# Nanobody variants against the phage transcriptional regulator AlpA

The target was AlpA, a phage transcriptional regulator from Desulfovibrionaceae.

Target sequence: MGGHSQKENGQLQNDLHKPERLLRLPAVLDRIGYKRSRFLDLVRQGVFPKPVKLGGRAVAWPESVVDDLVDRLVAGKGATHE

Starting nanobody, numbered sequentially along the chain: QVQLQESGGGLVQAGGSLRLSCTTSGFIASINELSWFRQAPGEEREFVGAIDTRDGNTSYADSVKGRFTISRDNAKNTFYLQMNSLKTEDTAVYYCAAITYDRDTGEYFIYWGQGTQVTVSS

Predicted complex (target, then binder):
């Protein structure tokens, strides 16, 4: 069924499998402005999304997941250009 | 580049079983982990389980442990999610994913499939 799973917009016919960057904990913390212990507490409580496993013991979060979290928390208005 | 294609979704009664398949292609040597996620309407995408491509170790979300099993067929570049003892709360779109490592940049990437619907009726 793959051929007709595309949207009717012809611009979408060939890019459905774009990769997404995974962010390690330091990069996540930089983006959301939380301290490590508070962030990890909220992950354990299910309030924040759980990471995916990298090889070994390391974990990471998909960038879109982190960006959605940032949008939820801070509403996109940091230090304005004003 | 890595491509993923899920299949095997459908309608099943509670207590039943279903097996999902995910076929991988492209730069599959770069894949460090193969995983399944799911997303119910109005909810965030949730980790289901994964298999490490180097040592074969599996891991599962608590909600599916003992009911779901991941396996691979390397000759077909396919991995599976066997779902047993299905419950209505397992209803979701299921996505396979591959985690890759780019040796040139040191970065990790995730590639997503397009998803397959699983519906568990009472």
């Amino acid at each position: 069924m793959g051929g007709h799973s595309q949207k009717e917009n012809g611009q979408l016919q060939n890019d459905l499998h774009k990769p997404e960057r995974l962010l390690r904990l330091p990069a996540v913390l930089d983006r959301i402005g939380y301290k490590r212990s508070r962030f990890l507490d909220l992950v354990r409580q299910g309030v924040f999304p759980k990471p995916v496993k990298l090889g070994g013991r390391a974990v990471a979060w998909p960038e879109s997941v982190v960006d959605d979290l940032v949008d939820r928390l801070v509403a996109g208005k940091g230090a304005t250009h004003e | 580049q890595v491509q993923l294609q899920e299949s095997g979704g459908g309608l099943v009664q509670a207590g039943g079983s279903l097996r999902l398949s995910c076929t991988t292609s492209g730069f599959i040597a770069s894949i460090n982990e193969l995983s399944w996620f799911r997303q119910a309407p109005g909810e965030e995408r949730e980790f289901v389980g994964a298999i490490d491509t180097r040592d074969g170790n599996t891991s599962y979300a608590d909600s599916v442990k003992g009911r779901f099993t991941i396996s691979r067929d390397n000759a077909k570049n396919t991995f599976y999610l066997q779902m047993n003892s299905l419950k209505t709360e397992d209803t979701a779109v299921y996505y396979c994913a591959a985690i890759t490592y780019d040796r040139d940049t040191g970065e990790y990437f995730i590639y997503w499939g397009q998803g397959t619907q699983v519906t568990v009726s009472s």

All structures and binding outcomes described here were computed, and none was measured.

## CDR3 and CDR2

The first candidate carried Y108D+Y111L in the binder's CDR3. Tyr108 lay against target Leu22 and Leu54, with a backbone hydrogen bond to Leu22, while Tyr111 rested on target Pro19. The candidate ranked about level with the starting design, which remained the incumbent. Asp108 kept those contacts and added a salt bridge to target Arg24, and Leu111 spanned target His17, Lys18 and Pro19, to no net advantage.

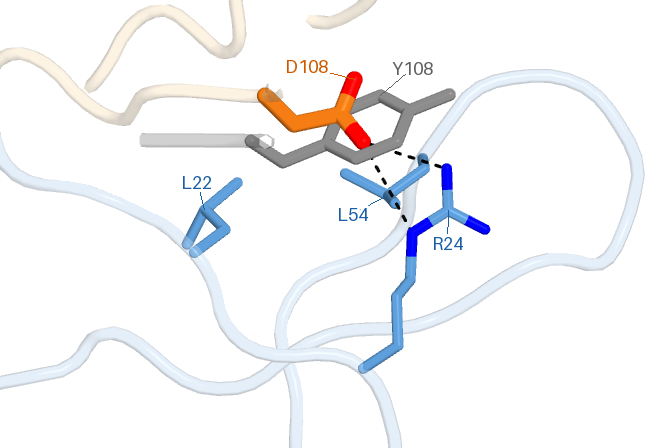
Y108D beside target Leu22, Arg24 and Leu54, with the old side chain in gray, the new one in orange and target residues in blue. Here and below, any dashes link polar atoms that lie close in one sampled model; only those that persist from model to model count as bonds in the text.

R54K+F109Y altered binder Arg54, a CDR2 residue without a lasting target contact, and Phe109, which covered target Pro19, Glu20 and Arg21. Computed binding was essentially unchanged. Lys54 stayed free and Tyr109 covered the same residues, suggesting room for a hydroxyl on the ring.

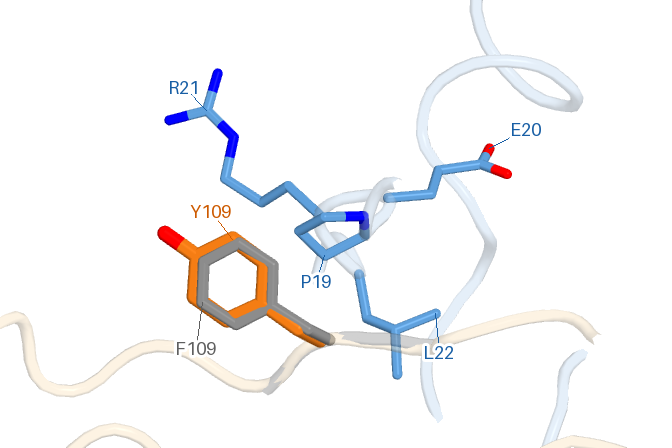
F109Y with target Pro19, Glu20, Arg21 and Leu22.

Y108D+Y111N again replaced the tyrosine on target Leu22 and Leu54 and the one on target Pro19. The ranking hardly moved. Asp108 paired with target Arg24 but lost Leu54, while Asn111 and binder Gln1 both met target Pro19. The charge pair may have offset the loss of aromatic surface.

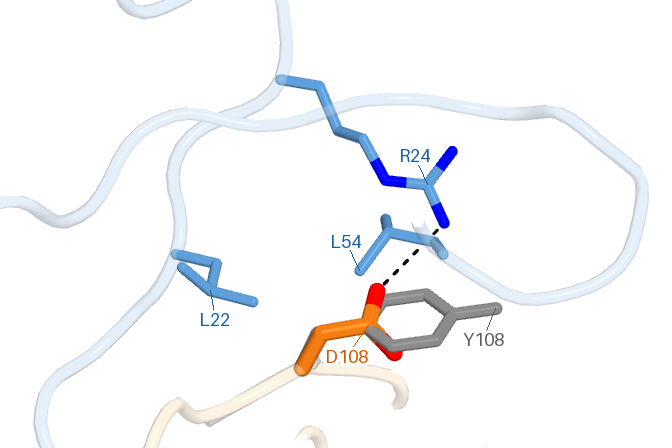
Y108D with target Leu22, Arg24 and Leu54.

D52L+I99Y changed Asp52 in CDR2, which grazed target Gly55, and Ile99 in CDR3, which sat against target Leu22. This candidate ranked far worse and could not be placed reliably on the target. A bulky tyrosine may have crowded the Leu22 surface, although the loss of the aspartate could also have contributed.

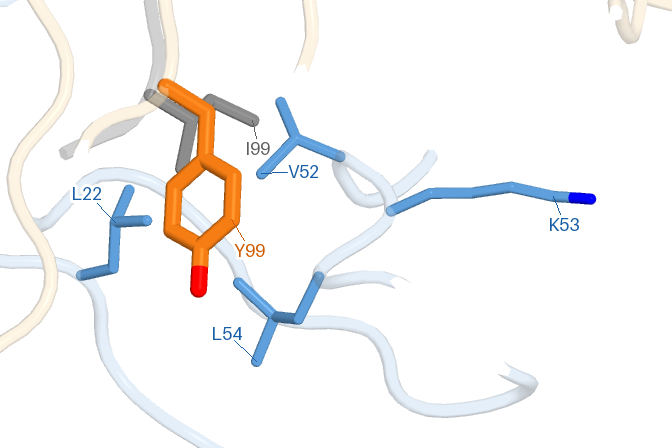
I99Y with target Leu22, Val52, Lys53 and Leu54.

## CDR2 and CDR1

N57I replaced a CDR2 asparagine that had no persistent contact with the target. It was expected neither to help nor to hurt. Ile57 also found no partner, so its hydrophobic surface presumably went unused.

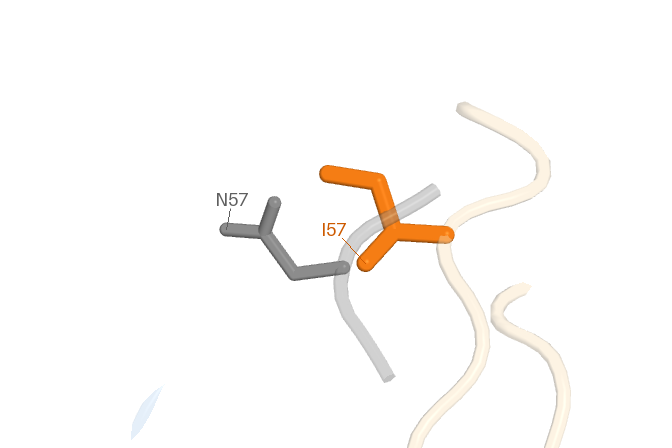
N57I, with no target residue near enough to be drawn.

D52N+S59H modified two peripheral CDR2 residues, Asp52 near target Gly55 and Ser59, which brushed target Lys53. The result was roughly a tie with the incumbent. Asn52 held no stable contact and His59 only skimmed Lys53, probably too lightly to matter.

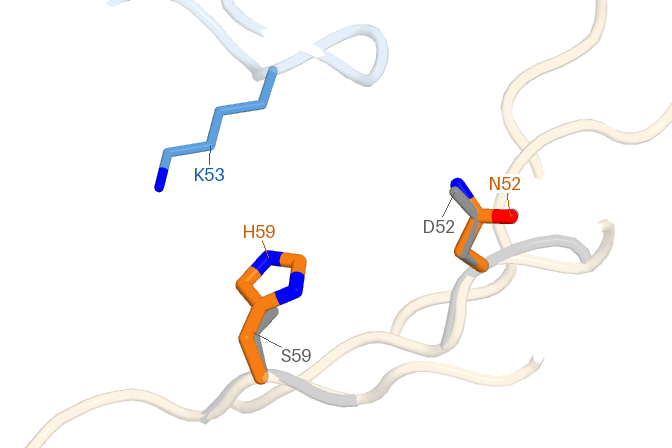
D52N+S59H near target Lys53, with the old binder superimposed on the new pose.

E33L+D52N+S59I changed the same two residues along with Glu33 in CDR1, which lightly touched target Lys53 and Leu54. It outperformed the starting design in silico and became the incumbent. Leu33 and Ile59 both settled against target Lys53, while Asn52 stayed disengaged. Lysine has a long hydrocarbon stem that plausibly suited these aliphatic neighbours, but no single mutation could be credited.

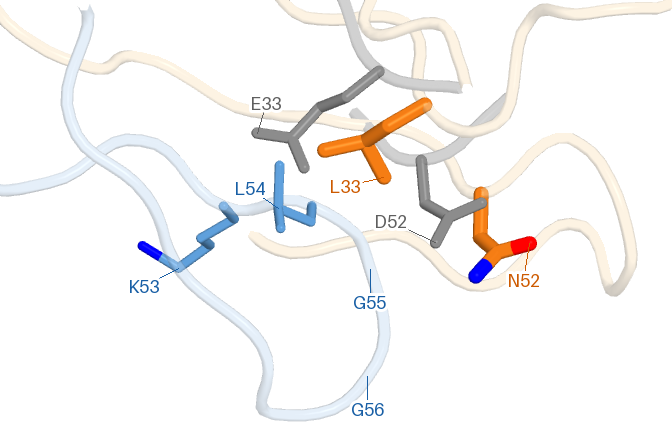
E33L and D52N with target Lys53, Leu54, Gly55 and Gly56.

## CDR3 along the target's Glu20–Leu22 strand

Y108F+F109V removed the hydroxyl from the ring on target Leu22 and Leu54, and replaced the ring covering target Pro19, Glu20 and Arg21. Computed binding went down sharply. Phe108 retained the tyrosine's contacts, but Val109 reached only Pro19. The binder shifted, and its Glu107 came to lie against target Arg21. Valine was probably too short to cover this stretch.

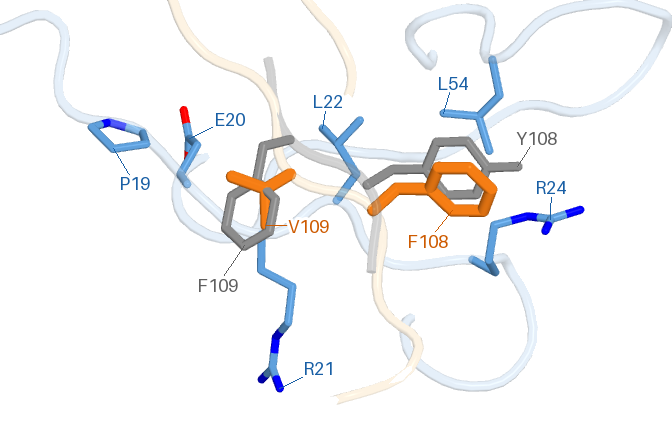
Y108F+F109V with target Pro19, Glu20, Arg21, Leu22, Arg24 and Leu54.

Y108S+F109W shrank the side chain on target Leu22 and Leu54 and enlarged the one over target Pro19 to Arg21. It ranked lower than the incumbent. Ser108 kept its backbone bond and contact with Leu22 but lost Leu54, and binder Leu33 moved from target Lys53 to Leu54. Trp109 preserved the phenylalanine's contacts. Reduced hydrophobic cover at 108 was a plausible cause, though the larger ring at 109 could not be excluded.

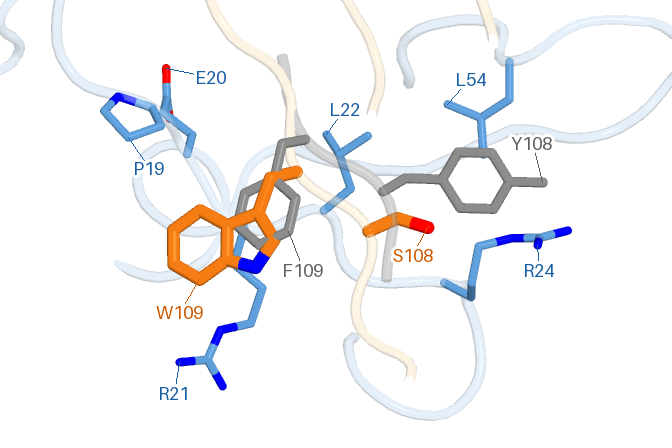
Y108S+F109W with target Pro19, Glu20, Arg21, Leu22, Arg24 and Leu54.

F109V alone removed the ring lying across target Pro19, Glu20 and Arg21. This candidate underperformed in silico. Val109 again held only Pro19, and the binder repositioned, bringing its Arg45 and Tyr95 onto target Leu16 and its Glu107 against target Arg21. These contacts apparently could not replace the ring. The steeper drop with Y108F+F109V suggested that Y108F had added a cost in that pairing, unexplained by its contacts.

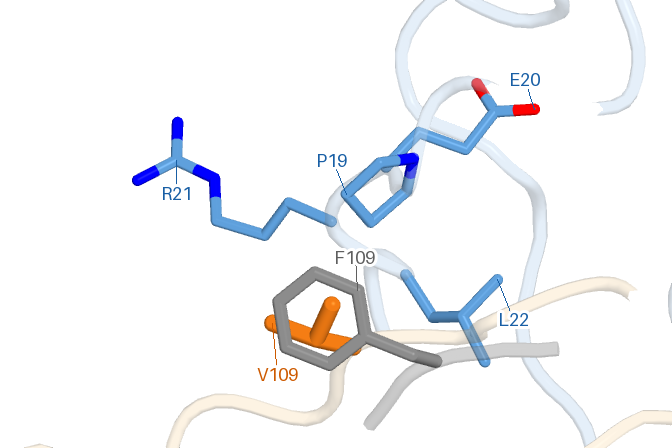
F109V with target Pro19, Glu20, Arg21 and Leu22.

Y108W enlarged the aromatic residue resting on target Leu22 and Leu54. Computed binding went up, and the mutation was carried forward. Trp108 had the same partners and backbone hydrogen bond as tyrosine, so the gain may have come from the broader indole covering the leucines more fully.

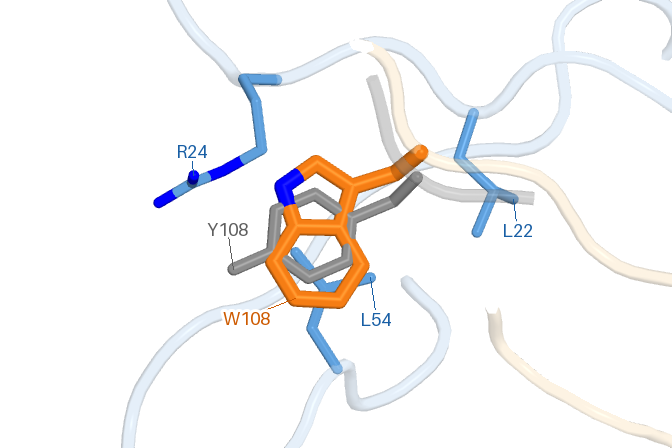
Y108W with target Leu22, Arg24 and Leu54.

## CDR2 beside the target's glycines

N52D+N57S restored aspartate at binder position 52, where the incumbent's asparagine now grazed target Gly55 and Gly56, and replaced the unengaged Asn57. The candidate ranked higher and became the incumbent. Asp52 made the same marginal contacts and Ser57 had no steady partner, so the contacts did not explain the gain.

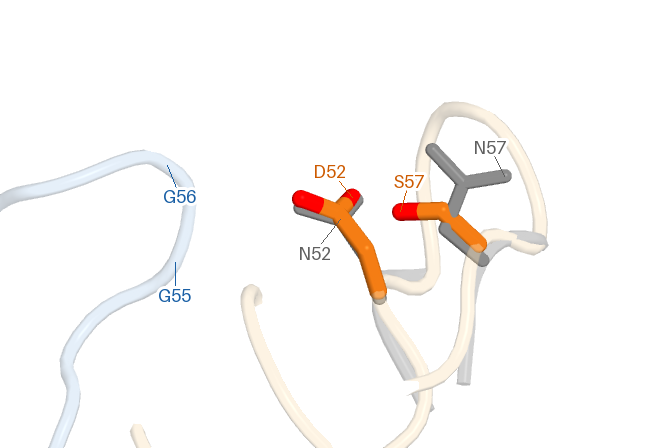
N52D+N57S with target Gly55 and Gly56.

## CDR3 and its neighbouring loops

W108Y+I110R returned tyrosine to the site on target Leu22 and Leu54 and replaced Ile110, which lay against target Glu20 and Leu22 with a backbone hydrogen bond to Glu20. It ranked about the same, and the incumbent stayed. Both positions kept their contacts, with Arg110 adding a salt bridge to Glu20 and Tyr108 reaching target Arg24.

The binder also moved. Its Asp52 gained a hydrogen bond to the target's Gly56 backbone, and its Trp112 gained one to target Glu20. Meanwhile, binder Asn32, Phe37 and Phe47 parted from target Leu54, Val52 and Lys53, respectively. The new polar contacts may have balanced these losses and the smaller ring.

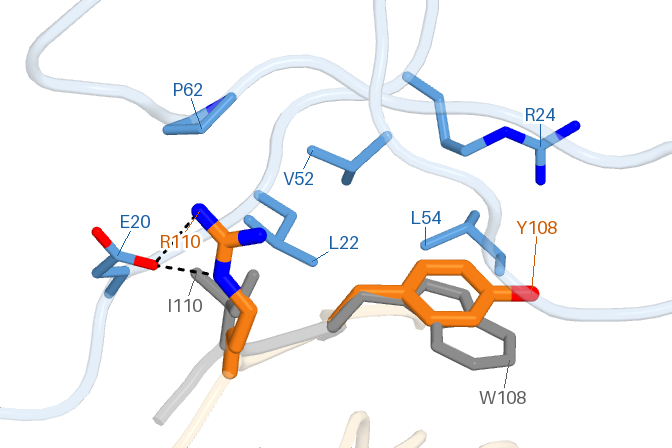
W108Y+I110R with target Glu20, Leu22, Arg24, Val52, Leu54 and Pro62.

L33S+E107I+I110M changed Leu33, by then against target Lys53 and Leu54, Glu107, salt-bridged to target Arg21, and Ile110, on target Glu20 and Leu22. The combination was expected to hurt substantially. Ser33 scarcely reached its partners, and Ile107 touched Arg21 without a charge pair. Met110 kept the backbone bond but traded packing against Glu20 for target Val52, which binder Ile99 also reached. Binder Phe47 lost target Lys53, and Phe109 lost target Glu20. Hydrophobic and electrostatic losses probably accumulated.

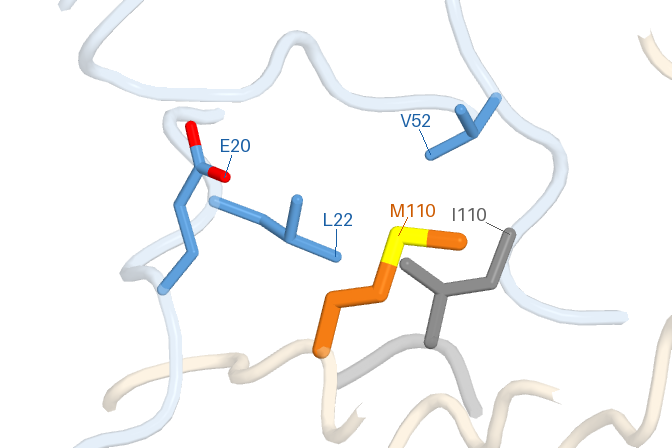
I110M with target Glu20, Leu22 and Val52.

W108Q+I110Y replaced the residues whose backbones bonded to target Leu22 and Glu20, and whose side chains both contacted Leu22. It ranked far lower, and no dependable binding geometry emerged. Glutamine may have given up the indole's cover while a rigid tyrosine ring fitted poorly at 110, but the effects were not separated.

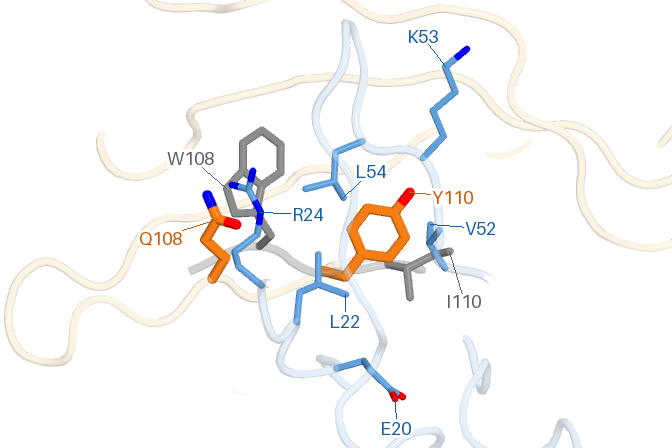
W108Q+I110Y with target Glu20, Leu22, Arg24, Val52, Lys53 and Leu54.

F109N+I110K put polar side chains in place of the hydrophobic pair spanning target Pro19 to Leu22. Computed binding fell steeply, leaving the binder's placement uncertain. Because arginine had been accommodated at 110 alongside W108Y, whereas F109V had ranked lower on its own, loss of the ring seemed the likelier cause.

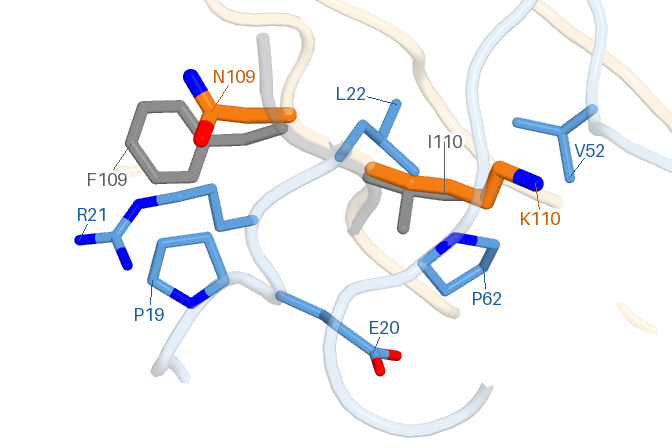
F109N+I110K superimposed on the earlier design's pose, with target Pro19, Glu20, Arg21, Leu22, Val52 and Pro62.

N32G+E107D+F109M altered Asn32 in CDR1, hydrogen-bonded to the target's Leu54 backbone, Glu107, paired with target Arg21, and Phe109, over target Pro19 to Arg21. It underperformed in silico by a wide margin. Gly32 lost the hydrogen bond, and Asp107 touched Arg21 without a salt bridge, perhaps for lack of reach. Met109 kept the ring's partners but lacked its flat face. Any of these changes could have contributed.

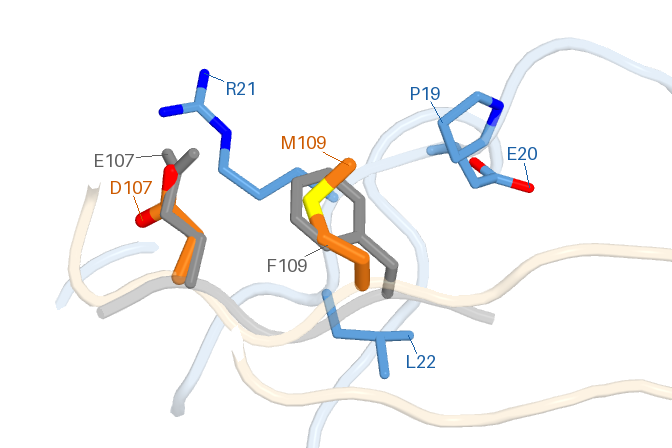
E107D and F109M with target Pro19, Glu20, Arg21 and Leu22.

D52N+F109Y neutralised the aspartate at the edge of target Gly55 and Gly56 and added a hydroxyl to the ring over target Pro19 to Arg21. It ranked worse, although the contacts were unchanged. F109Y had earlier been neutral alongside R54K, and N52D had been part of a gain, hinting at a preference for Asp52 in this background. That inference was tentative, since D52N had also appeared in neutral and improved candidates.

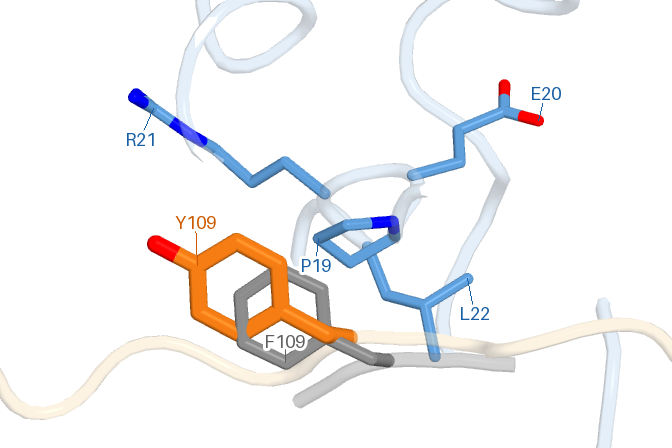
F109Y with target Pro19, Glu20, Arg21 and Leu22.

E107W exchanged the glutamate salt-bridged to target Arg21 for a large aromatic residue. Computed binding went down. Trp107 lay against Arg21, but this contact apparently did not compensate for the lost charge pair.

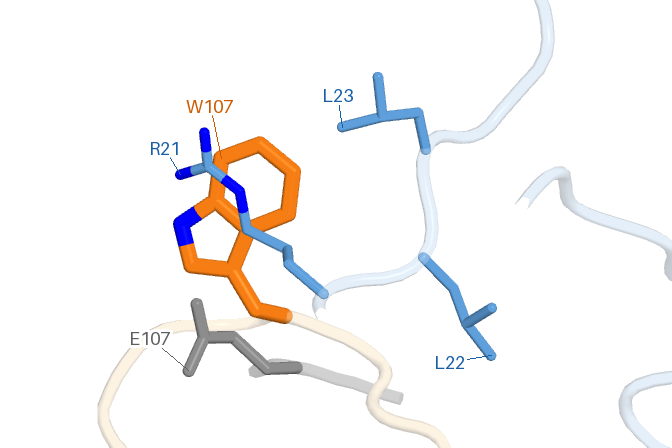
E107W with target Arg21, Leu22 and Leu23.

## The interface as a whole

The best design overall carried E33L+N57S+S59I+Y108W, with position 52 back at aspartate. It ranked far better than the starting design, and its interface was predicted with moderate confidence.

Final nanobody: QVQLQESGGGLVQAGGSLRLSCTTSGFIASINLLSWFRQAPGEEREFVGAIDTRDGSTIYADSVKGRFTISRDNAKNTFYLQMNSLKTEDTAVYYCAAITYDRDTGEWFIYWGQGTQVTVSS

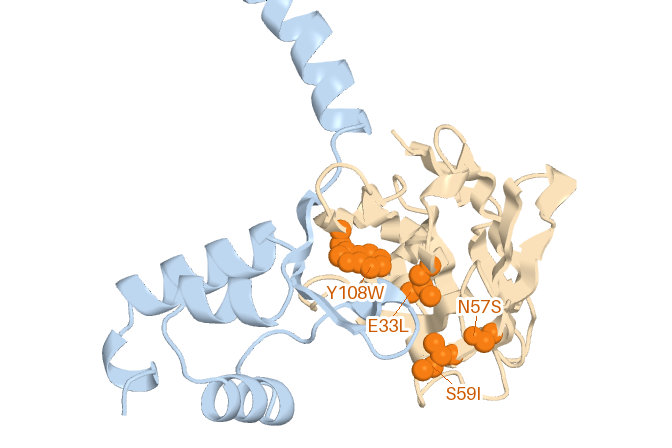
The final complex, with the target in pale blue, the binder in pale orange and side chains that differ from the start as orange spheres.

The predictions favored a CDR3 running along the target's Glu20–Leu22 strand, held by backbone hydrogen bonds from binder positions 108 and 110. The preferred side chains were glutamate at 107 to pair with target Arg21, tryptophan at 108 over target Leu22 and Leu54, and phenylalanine at 109 across target Pro19 to Arg21. Isoleucines at 99 and 110 completed the hydrophobic cover of target Leu22, although arginine at 110 was tolerated in one combination. Position 111 appeared permissive.

On the target's Val52–Gly55 strand, the predictions favored aliphatic residues at binder positions 33 and 59, introduced together, around target Lys53. Binder Asn32 bonded to this strand's backbone, and framework Phe37 and Phe47 rested on target Val52 and Lys53. Binder Asp52 and Ser57 were preferred as a pair for no evident structural reason.

The clearest changes to avoid were valine at 109 and loss of the salt bridge at 107. Tyrosine at 99 or 110, serine at 33, glycine at 32, glutamine at 108, and asparagine or methionine at 109 also appeared unfavorable in the predictions, though each was seen only alongside other mutations.